A binder for this site on UPF0102 protein A3D03_05255, from the Microgenomates group, must satisfy two kinds of chemistry at once. Arginines, whose charged tips need water or polar partners, lie among aromatic and aliphatic side chains that favor burial. The problem is to cover the greasy surfaces without stranding the charges.

The target sequence: MKSKNNLLLGRLGEKEAEKYLSSKNYKIIARNFRTRNGEIDIVAQESNILVFVEVKTRRNNKFGLPEEAITPWKIRALIRAAQYFLLTKNKLSSSYRIDVVSIKLDENDKPEQIKLYKNITL

The starting design, an 87-residue helical minibinder: QEEEENLTPEQKKERYRELLKQILKEDLEFMKKLSAEELEKFLEFDRAQYEEFKDEPEEYDDGEAFEAYLKRLEELIEELIEEKRRQ

The predicted pose of the binder on its target:
């Protein structure tokens, strides 16, 4: 019965990521694209490029933790989800990339650290 | 482009099948870069997806095609693991 707290943490992280991305001139296109064919936290646009954003959120309960690595199969899952999204929108010819926003929240659920990793599939 | 939402169910299935064929080709090229150990973890991931698929096959644009994709991917992963262990 821990999924409720994880859902709340994820929702908080996604809201903070949207604020952050907007401040970096990303235009938010879609949120929470969740299907059996793929899941994408945020779809945005930077200039003329569609950006599929994975949001990773954690609480600061420890002293200095290393950045989480994204496994190769997670990268493939993100690519599959992005391609499915493009298929459903008839935008397969569009330029796209995948970004990761990593958010560390403090004990009051305020952002303590936000890192943007652009174009992680390079 | 709202034309997608006017497609018939069979038209949606056909484009989904073509997407799966493209994805499988890309999966194979990607997997060739992985070690046998990484491929074994990828195999675990693929099998978990199959178990989730079995619970709700109707939630996919073409459940039969997706099942075939997952089974073919499993076969390719197993073949690659064997090849890499022989080298």
């Amino acid at each position: 019965m821990k999924s409720k707290n994880n859902l709340l943490l994820g929702r908080l992280g996604e809201k903070e990521a949207e604020k952050y991305l907007s401040s970096k001139n990303y235009k938010i296109i879609a949120r929470n694209f969740r299907t059996r064919n793929g899941e994408i936290d945020i779809v945005a646009q930077e200039s003329n490029i569609l950006v599929f954003v994975e949001v990773k959120t954690r609480r600061n309960n420890k002293f200095g933790l290393p950045e989480e690595a994204i496994t190769p199969w997670k990268i493939r899952a993100l690519i599959r989800a992005a391609q499915y999204f493009l298929l459903t929108k008839n935008k397969l010819s569009s330029s796209y990339r995948i970004d990761v926003v990593s958010i560390k929240l403090d004990e009051n659920d305020k952002p303590e650290q936000i890192k943007l990793y652009k174009n992680i599939t390079l | 482009q709202e034309e997608e939402e006017n497609l018939t169910p069979e038209q949606k299935k056909e484009r989904y099948r073509e997407l799966l064929k493209q994805i499988l080709k890309e999966d194979l090229e990607f997997m060739k870069k992985l070690s046998a150990e990484e491929l074994e973890k990828f195999l675990e991931f693929d099998r978990a997806q199959y178990e989730e698929f079995k619970d709700e096959p109707e939630e996919y644009d073409d459940g039969e095609a997706f099942e075939a994709y997952l089974k073919r991917l499993e076969e390719l992963i197993e073949e690659l693991i064997e090849e890499k262990r022989r080298q």

Nothing here is measured: all structures and outcomes come from a structure prediction model. Each trial edits the current lead, the best binder so far, beginning with the starting design.

## Trial 1: An amide and a shorter acid

Q: What does E26Q+E58D do?

A: It ranks far lower, with no reliable pose. In the current lead, helix 1 residue E26 forms a salt bridge with target R76 and a hydrogen bond with target Q83, while loop residue E58 has no steady partner. Glutamine removes a charge and aspartate shortens a side chain, but their effects cannot be separated.

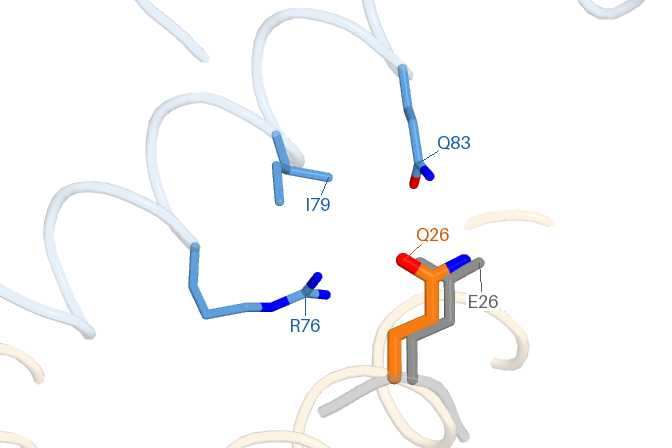
E26Q overlaid on the earlier pose, with the old side chain gray, the new one orange and target R76, I79 and Q83 blue. Throughout, dashed lines are the polar contacts of just the one model drawn; only those that persist from model to model count as bonds in the text.

## Trial 2: Two charge reversals

Q: How does E3R+E38K fare?

A: Predicted affinity is lower, and the binder's placement is uncertain. Binder E3 starts without a lasting contact, and E38 in helix 2 only grazes target P72 and W73. Adding positive charge may be unwelcome near an arginine-rich site.

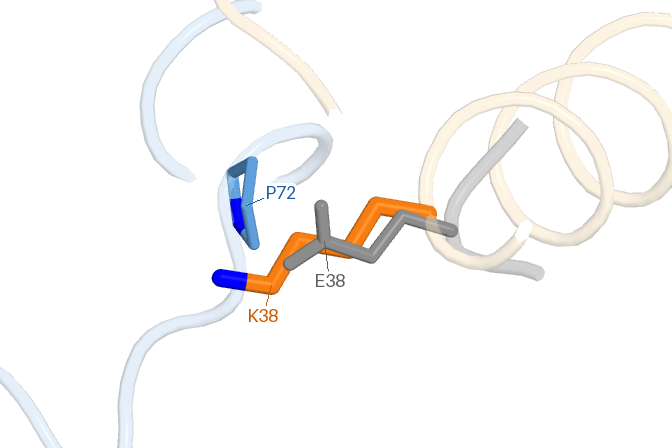
E38K beside target P72.

## Trial 3: Shorter loop side chains

Q: What comes of E56D+E59T?

A: The variant is predicted to bind much more weakly and has no clear pose. Both original loop glutamates meet target R36, E56 through a salt bridge and E59 through packing. Shorter side chains may reach that arginine less easily.

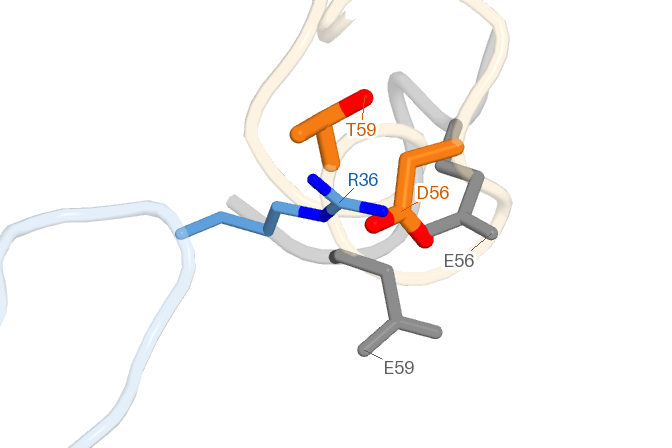
E56D+E59T overlaid on the earlier pose near target R36.

## Trial 4: Around the end of helix 1

Q: Where does F30Q+L34V rank?

A: Far lower, without a dependable complex. Binder F30 normally rests against target P72 and R76, and L34 joins it on the proline. A polar glutamine and a smaller valine plausibly strip away this nonpolar cover.

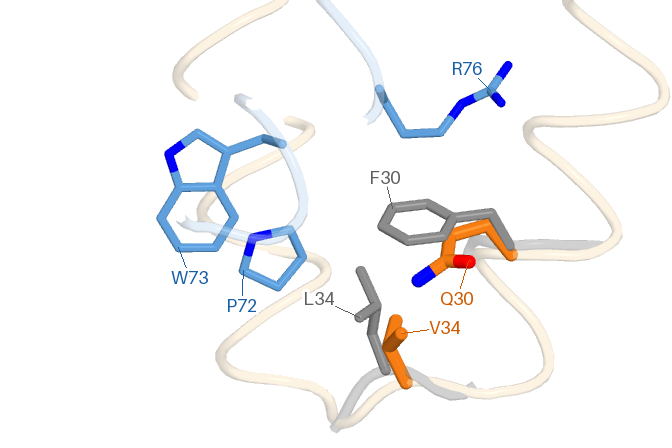
F30Q+L34V overlaid on the earlier pose near target P72, W73 and R76.

## Trial 5: Two places on helix 1

Q: And L19I+F30Q?

A: Predicted affinity is again much lower, with the pose unresolved. Binder L19 lies against target Q83, Y84 and L87, where isoleucine, branching closer to the backbone, could fit differently. The recurrence of F30Q casts suspicion on losing the ring, though neither trial isolates it.

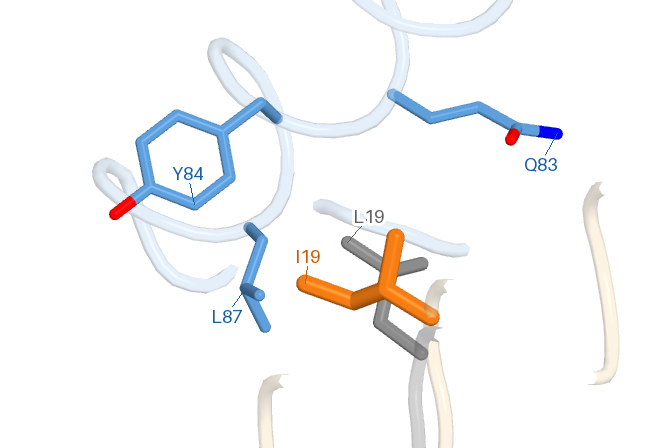
L19I with target Q83, Y84 and L87.

## Trial 6: A leucine and a glutamate

Q: What is the effect of Q49L+G63E?

A: It ranks far lower and cannot be placed reliably. Leucine cannot make the hydrogen bond from binder Q49, in helix 2, to target R80. Binder G63 has no regular contact, but replacing a glycine may restrict its loop.

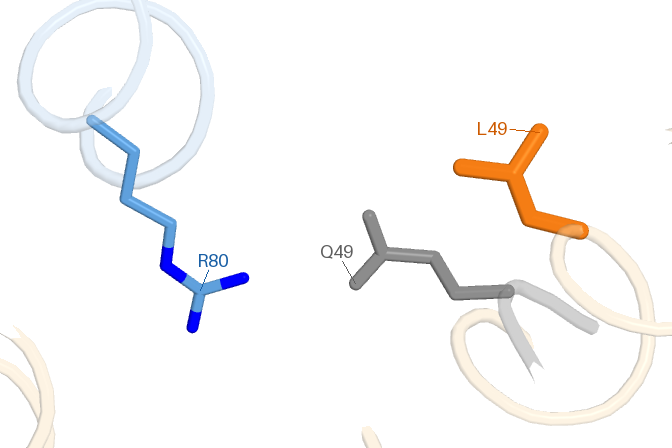
Q49L overlaid on the earlier pose near target R80.

## Trial 7: One ring out, another in

Q: How does F30L+E56Y compare?

A: Binding is predicted to be far weaker, and no convincing pose emerges. Leucine is hydrophobic but lacks the flat face that binder F30 offers target P72 and R76. Tyrosine puts a bulky ring where an acid pairs with target R36. Either change of shape could be responsible.

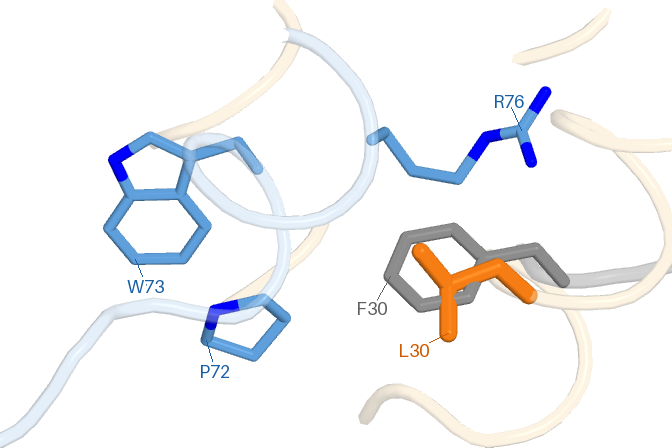
F30L overlaid on the earlier pose near target P72, W73 and R76.

## Trial 8: Amides on helix 2

Q: What happens with L43Q+D46N?

A: It ranks about the same, so the current lead stays. Neither binder position touches the target consistently before or after, which probably explains why losing a greasy side chain and a charge is tolerated.

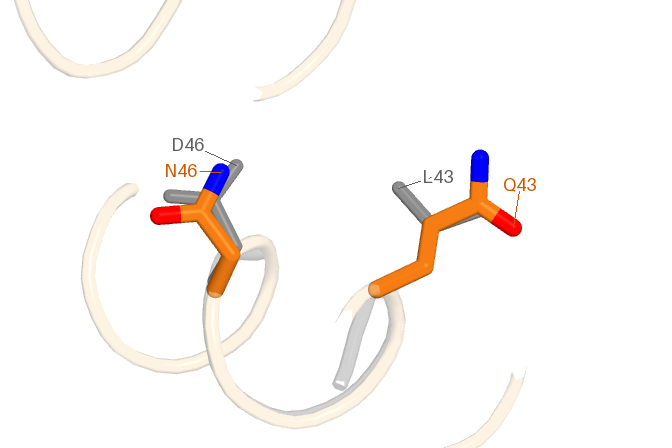
L43Q+D46N, with no target residue close enough to draw.

## Trial 9: Methionine and glutamine

Q: What does L19M+E26Q change?

A: Predicted affinity is essentially unchanged, and the edits are not kept. The binder's flexible M19 retains target Q83, Y84 and L87 and also reaches L92. Binder Q26 gives up the salt bridge and hydrogen bond, merely brushing target R76, I79 and Q83.

Elsewhere, binder R15 and D61 gain hydrogen bonds to target N90 and N37 respectively, and binder Y16 settles against target L87. Gains and losses may cancel.

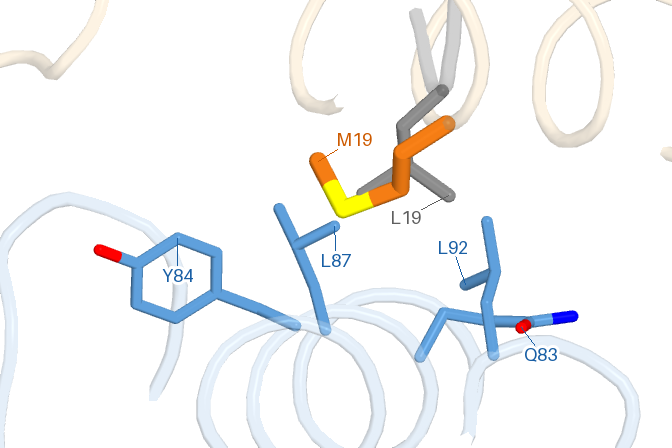
L19M with target Q83, Y84, L87 and L92.

## Trial 10: Neighboring aromatics

Q: How does the binder take Y60F+D61Y?

A: It ranks far lower, with no trustworthy pose. In the current lead's loop, Y60 leans on target R36, while D61 touches and hydrogen bonds to target Y84. The first edit removes only a hydroxyl; the second trades a small acid for a large ring, which might crowd the loop.

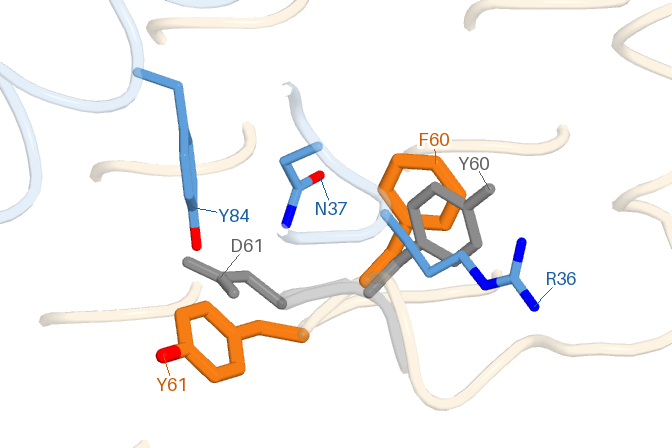
Y60F+D61Y overlaid on the earlier pose near target R36, N37 and Y84.

## Trial 11: Helix 2 and the following loop

Q: What about F45I+E56D?

A: Predicted affinity is much lower, and the docking is uncertain. Binder F45 covers target W73 and A77, and isoleucine offers less surface to a broad tryptophan ring. That may matter, although the acid facing target R36 is shortened too.

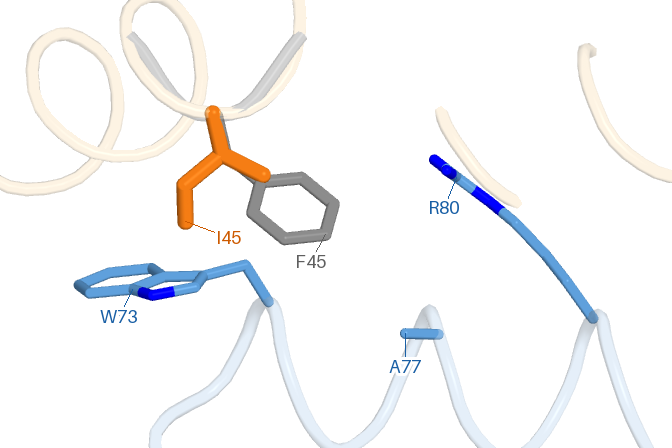
F45I overlaid on the earlier pose near target W73, A77 and R80.

## Trial 12: One larger, one smaller

Q: Where does Q49W+Y60A land?

A: It ranks far lower and finds no settled position. Tryptophan replaces the binder's amide partner for target R80 with a large ring, while alanine removes the ring beside target R36. Crowding at one spot and a gap at the other are both plausible.

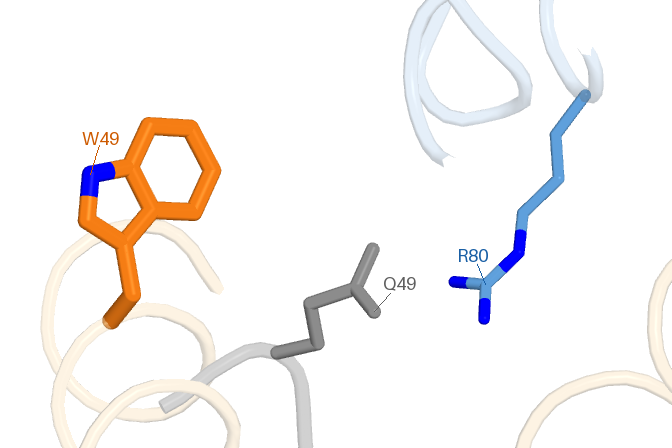
Q49W overlaid on the earlier pose near target R80.

## Trial 13: Trimming loop acids

Q: What follows from E59D+D61G?

A: This design is predicted to bind far more weakly, with its pose in doubt. Aspartate shortens the side chain lying against target R36. Glycine deletes the one bonded to target Y84 and may also loosen the binder's loop.

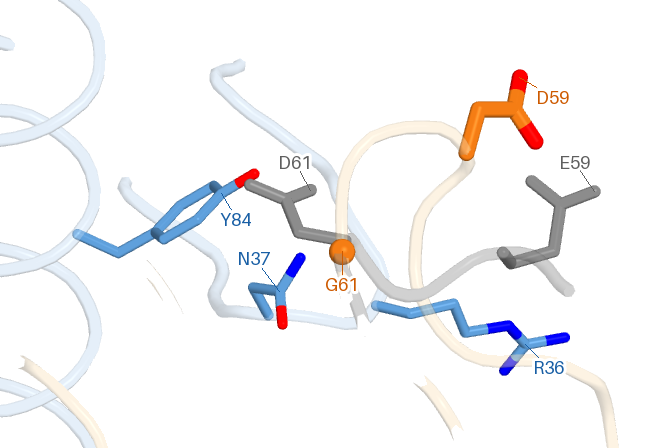
E59D+D61G overlaid on the earlier pose near target R36, N37 and Y84.

## Trial 14: Alanine and isoleucine

Q: How does Q1A+F30I perform?

A: It ranks lower, and its placement is unreliable. Binder Q1, at the chain's tip, only skims target K89. The likelier cause is therefore branched isoleucine fitting target P72 and R76 less well than a ring, though that remains an inference.

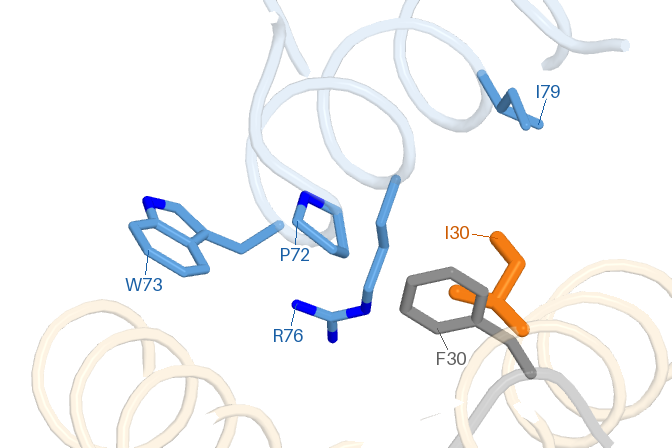
F30I with target P72, W73, R76 and I79.

## Trial 15: A ring on each of two helices

Q: What is the result of I23H+Q49F?

A: Predicted affinity is far lower, with no well-defined complex. Both original binder residues engage target R80, I23 by packing from helix 1 and Q49 by hydrogen bonding. Arginine has a greasy stem and a polar tip, and these edits may spoil the match to both.

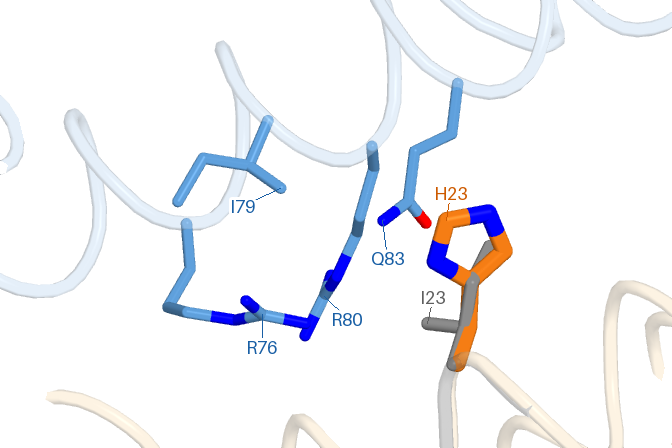
I23H overlaid on the earlier pose near target R76, I79, R80 and Q83.

## Trial 16: Editing two aromatics

Q: What does Y16F+F42V bring?

A: It is predicted to bind much more weakly and lacks a credible pose. Binder Y16, in helix 1, contacts target N37 and Y84, and phenylalanine has no hydroxyl for its hydrogen bond to N37. In helix 2, valine removes a ring from against target W73. The blame cannot be divided.

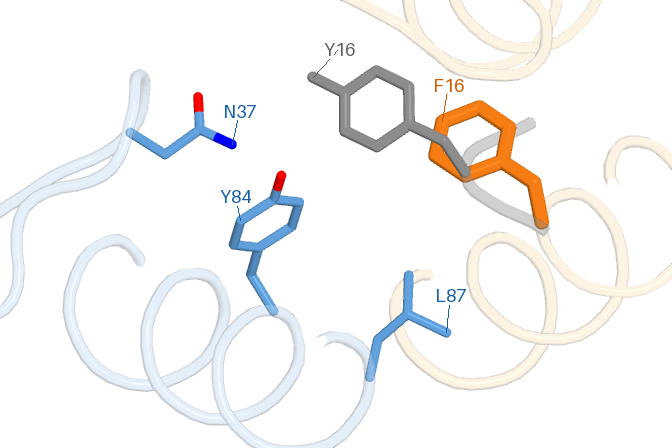
Y16F with target N37, Y84 and L87.

## Trial 17: Tyrosine and glycine

Q: How does Q1Y+F30G turn out?

A: It ranks far lower, again without a firm pose. Glycine leaves no side chain to cover target P72 and R76, and tends to destabilize helices. Whatever tyrosine does at the binder's tip, it does not rescue the pair.

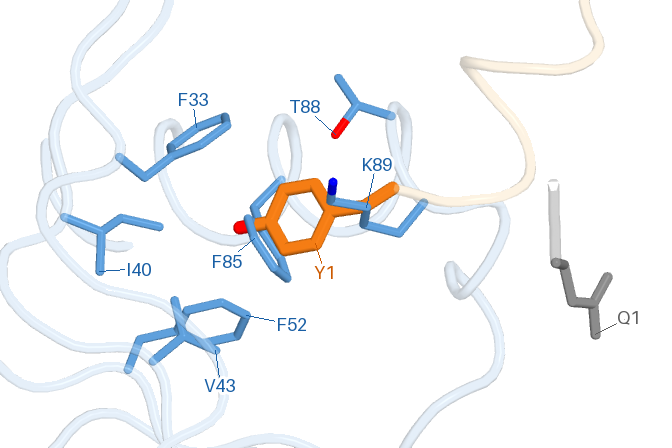
Q1Y overlaid on the earlier pose, with target residues including F85, T88 and K89.

## Trial 18: Valine and aspartate in the loop

Q: What happens with E56V+E58D?

A: It ranks far higher and becomes the current lead. The pose shifts. In place of the old salt bridge, binder V56 nestles against target R34 and T35 and makes a backbone hydrogen bond to R36. Binder D58, whose predecessor has no steady partner, lies against target R36 and Y84 and hydrogen bonds to the tyrosine.

Binder R15 moves its hydrogen bond from the backbone of target L87 to N90. Binder Y16 trades packing against target N37 for L87, binder F45 gains target K74, and binder L19 loses target Y84.

E58D also appears in the much lower-ranked trial 1, so the benefit may depend on valine or on the pair reseating the loop together.

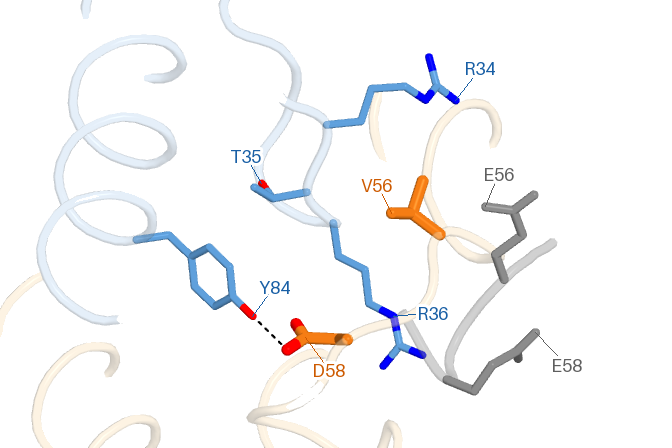
E56V+E58D with target R34, T35, R36 and Y84, the old binder overlaid on the new pose.

## Trial 19: Glutamine and arginine

Q: What does E26Q+L43R do to this lead?

A: The design is predicted to bind more tightly, and both edits are kept. Binder Q26 replaces the salt bridge to target R76 with a hydrogen bond and still bonds to target Q83. Binder R43, like the leucine before it, has no consistent contact, and binder Y16 loses its hydrogen bond to target N37.

These contacts do not readily explain the gain. E26Q accompanies a large drop, a tie and a rise, so its value probably depends on context.

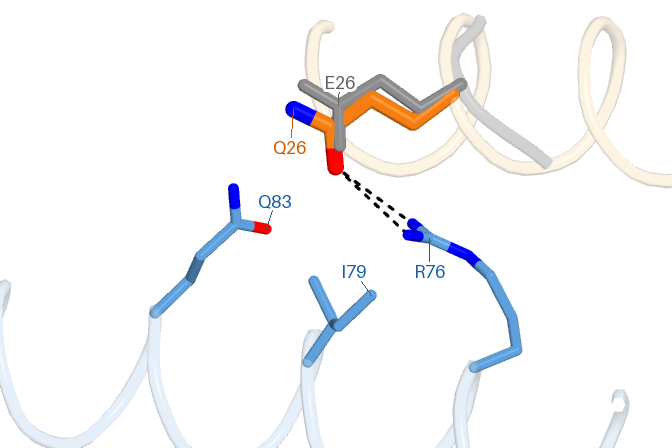
E26Q with target R76, I79 and Q83.

## What the predictions favor

The best design carries E26Q+L43R+E56V+E58D, ranks far higher than the start and has a confidently predicted interface.

Its sequence: QEEEENLTPEQKKERYRELLKQILKQDLEFMKKLSAEELEKFREFDRAQYEEFKDVPDEYDDGEAFEAYLKRLEELIEELIEEKRRQ

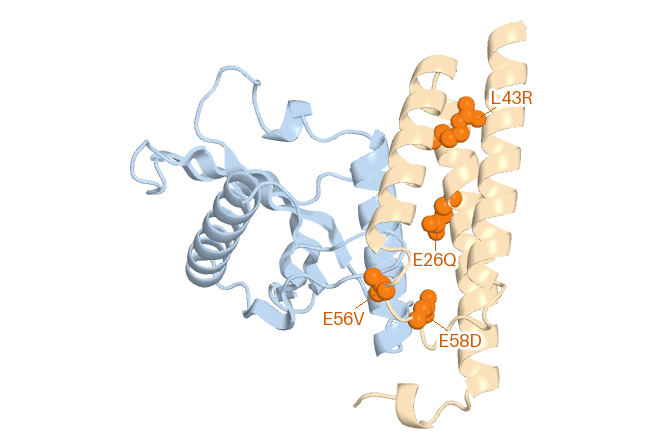
The final complex, with the target pale blue, the binder pale orange and side chains that differ from the start as orange spheres.

The predictions favor aromatic cover around target P72 and W73. Binder F30 lies on target P72 and R76, while binder F42 and F45 share target W73. Every variant that replaces one of these rings ranks lower, although each carries a second edit. Further along, binder Y16 and L19 supply hydrophobic surface for target Q83, Y84 and L87, and methionine appears tolerable at position 19.

Around the target's helical arginines, the models favor polar partners. Binder D27 forms salt bridges with target R76 and R80, and neutral Q26 suffices beside R76. Target R80 also receives a salt bridge from binder D46, a hydrogen bond from Y69 and packing from I23. Binder position 49 seems to suit an amide, which ends up bonded to the backbone of target N37.

For the target loop around R36, the favored arrangement combines a compact valine at binder position 56 with a short acid at 58. In that pose, binder F53 and F66 flank target R36, binder D61 pairs with its charge, and binder Y60 covers target L87 and T88.

With the caution that all edits come in pairs, the predictions argue against shrinking the binder's rings at 30, 42 and 45, putting hydrophobic bulk at 49, or removing the acid at 61. They favor close nonpolar packing, with acids and hydrogen-bonding groups within reach of the target's arginines.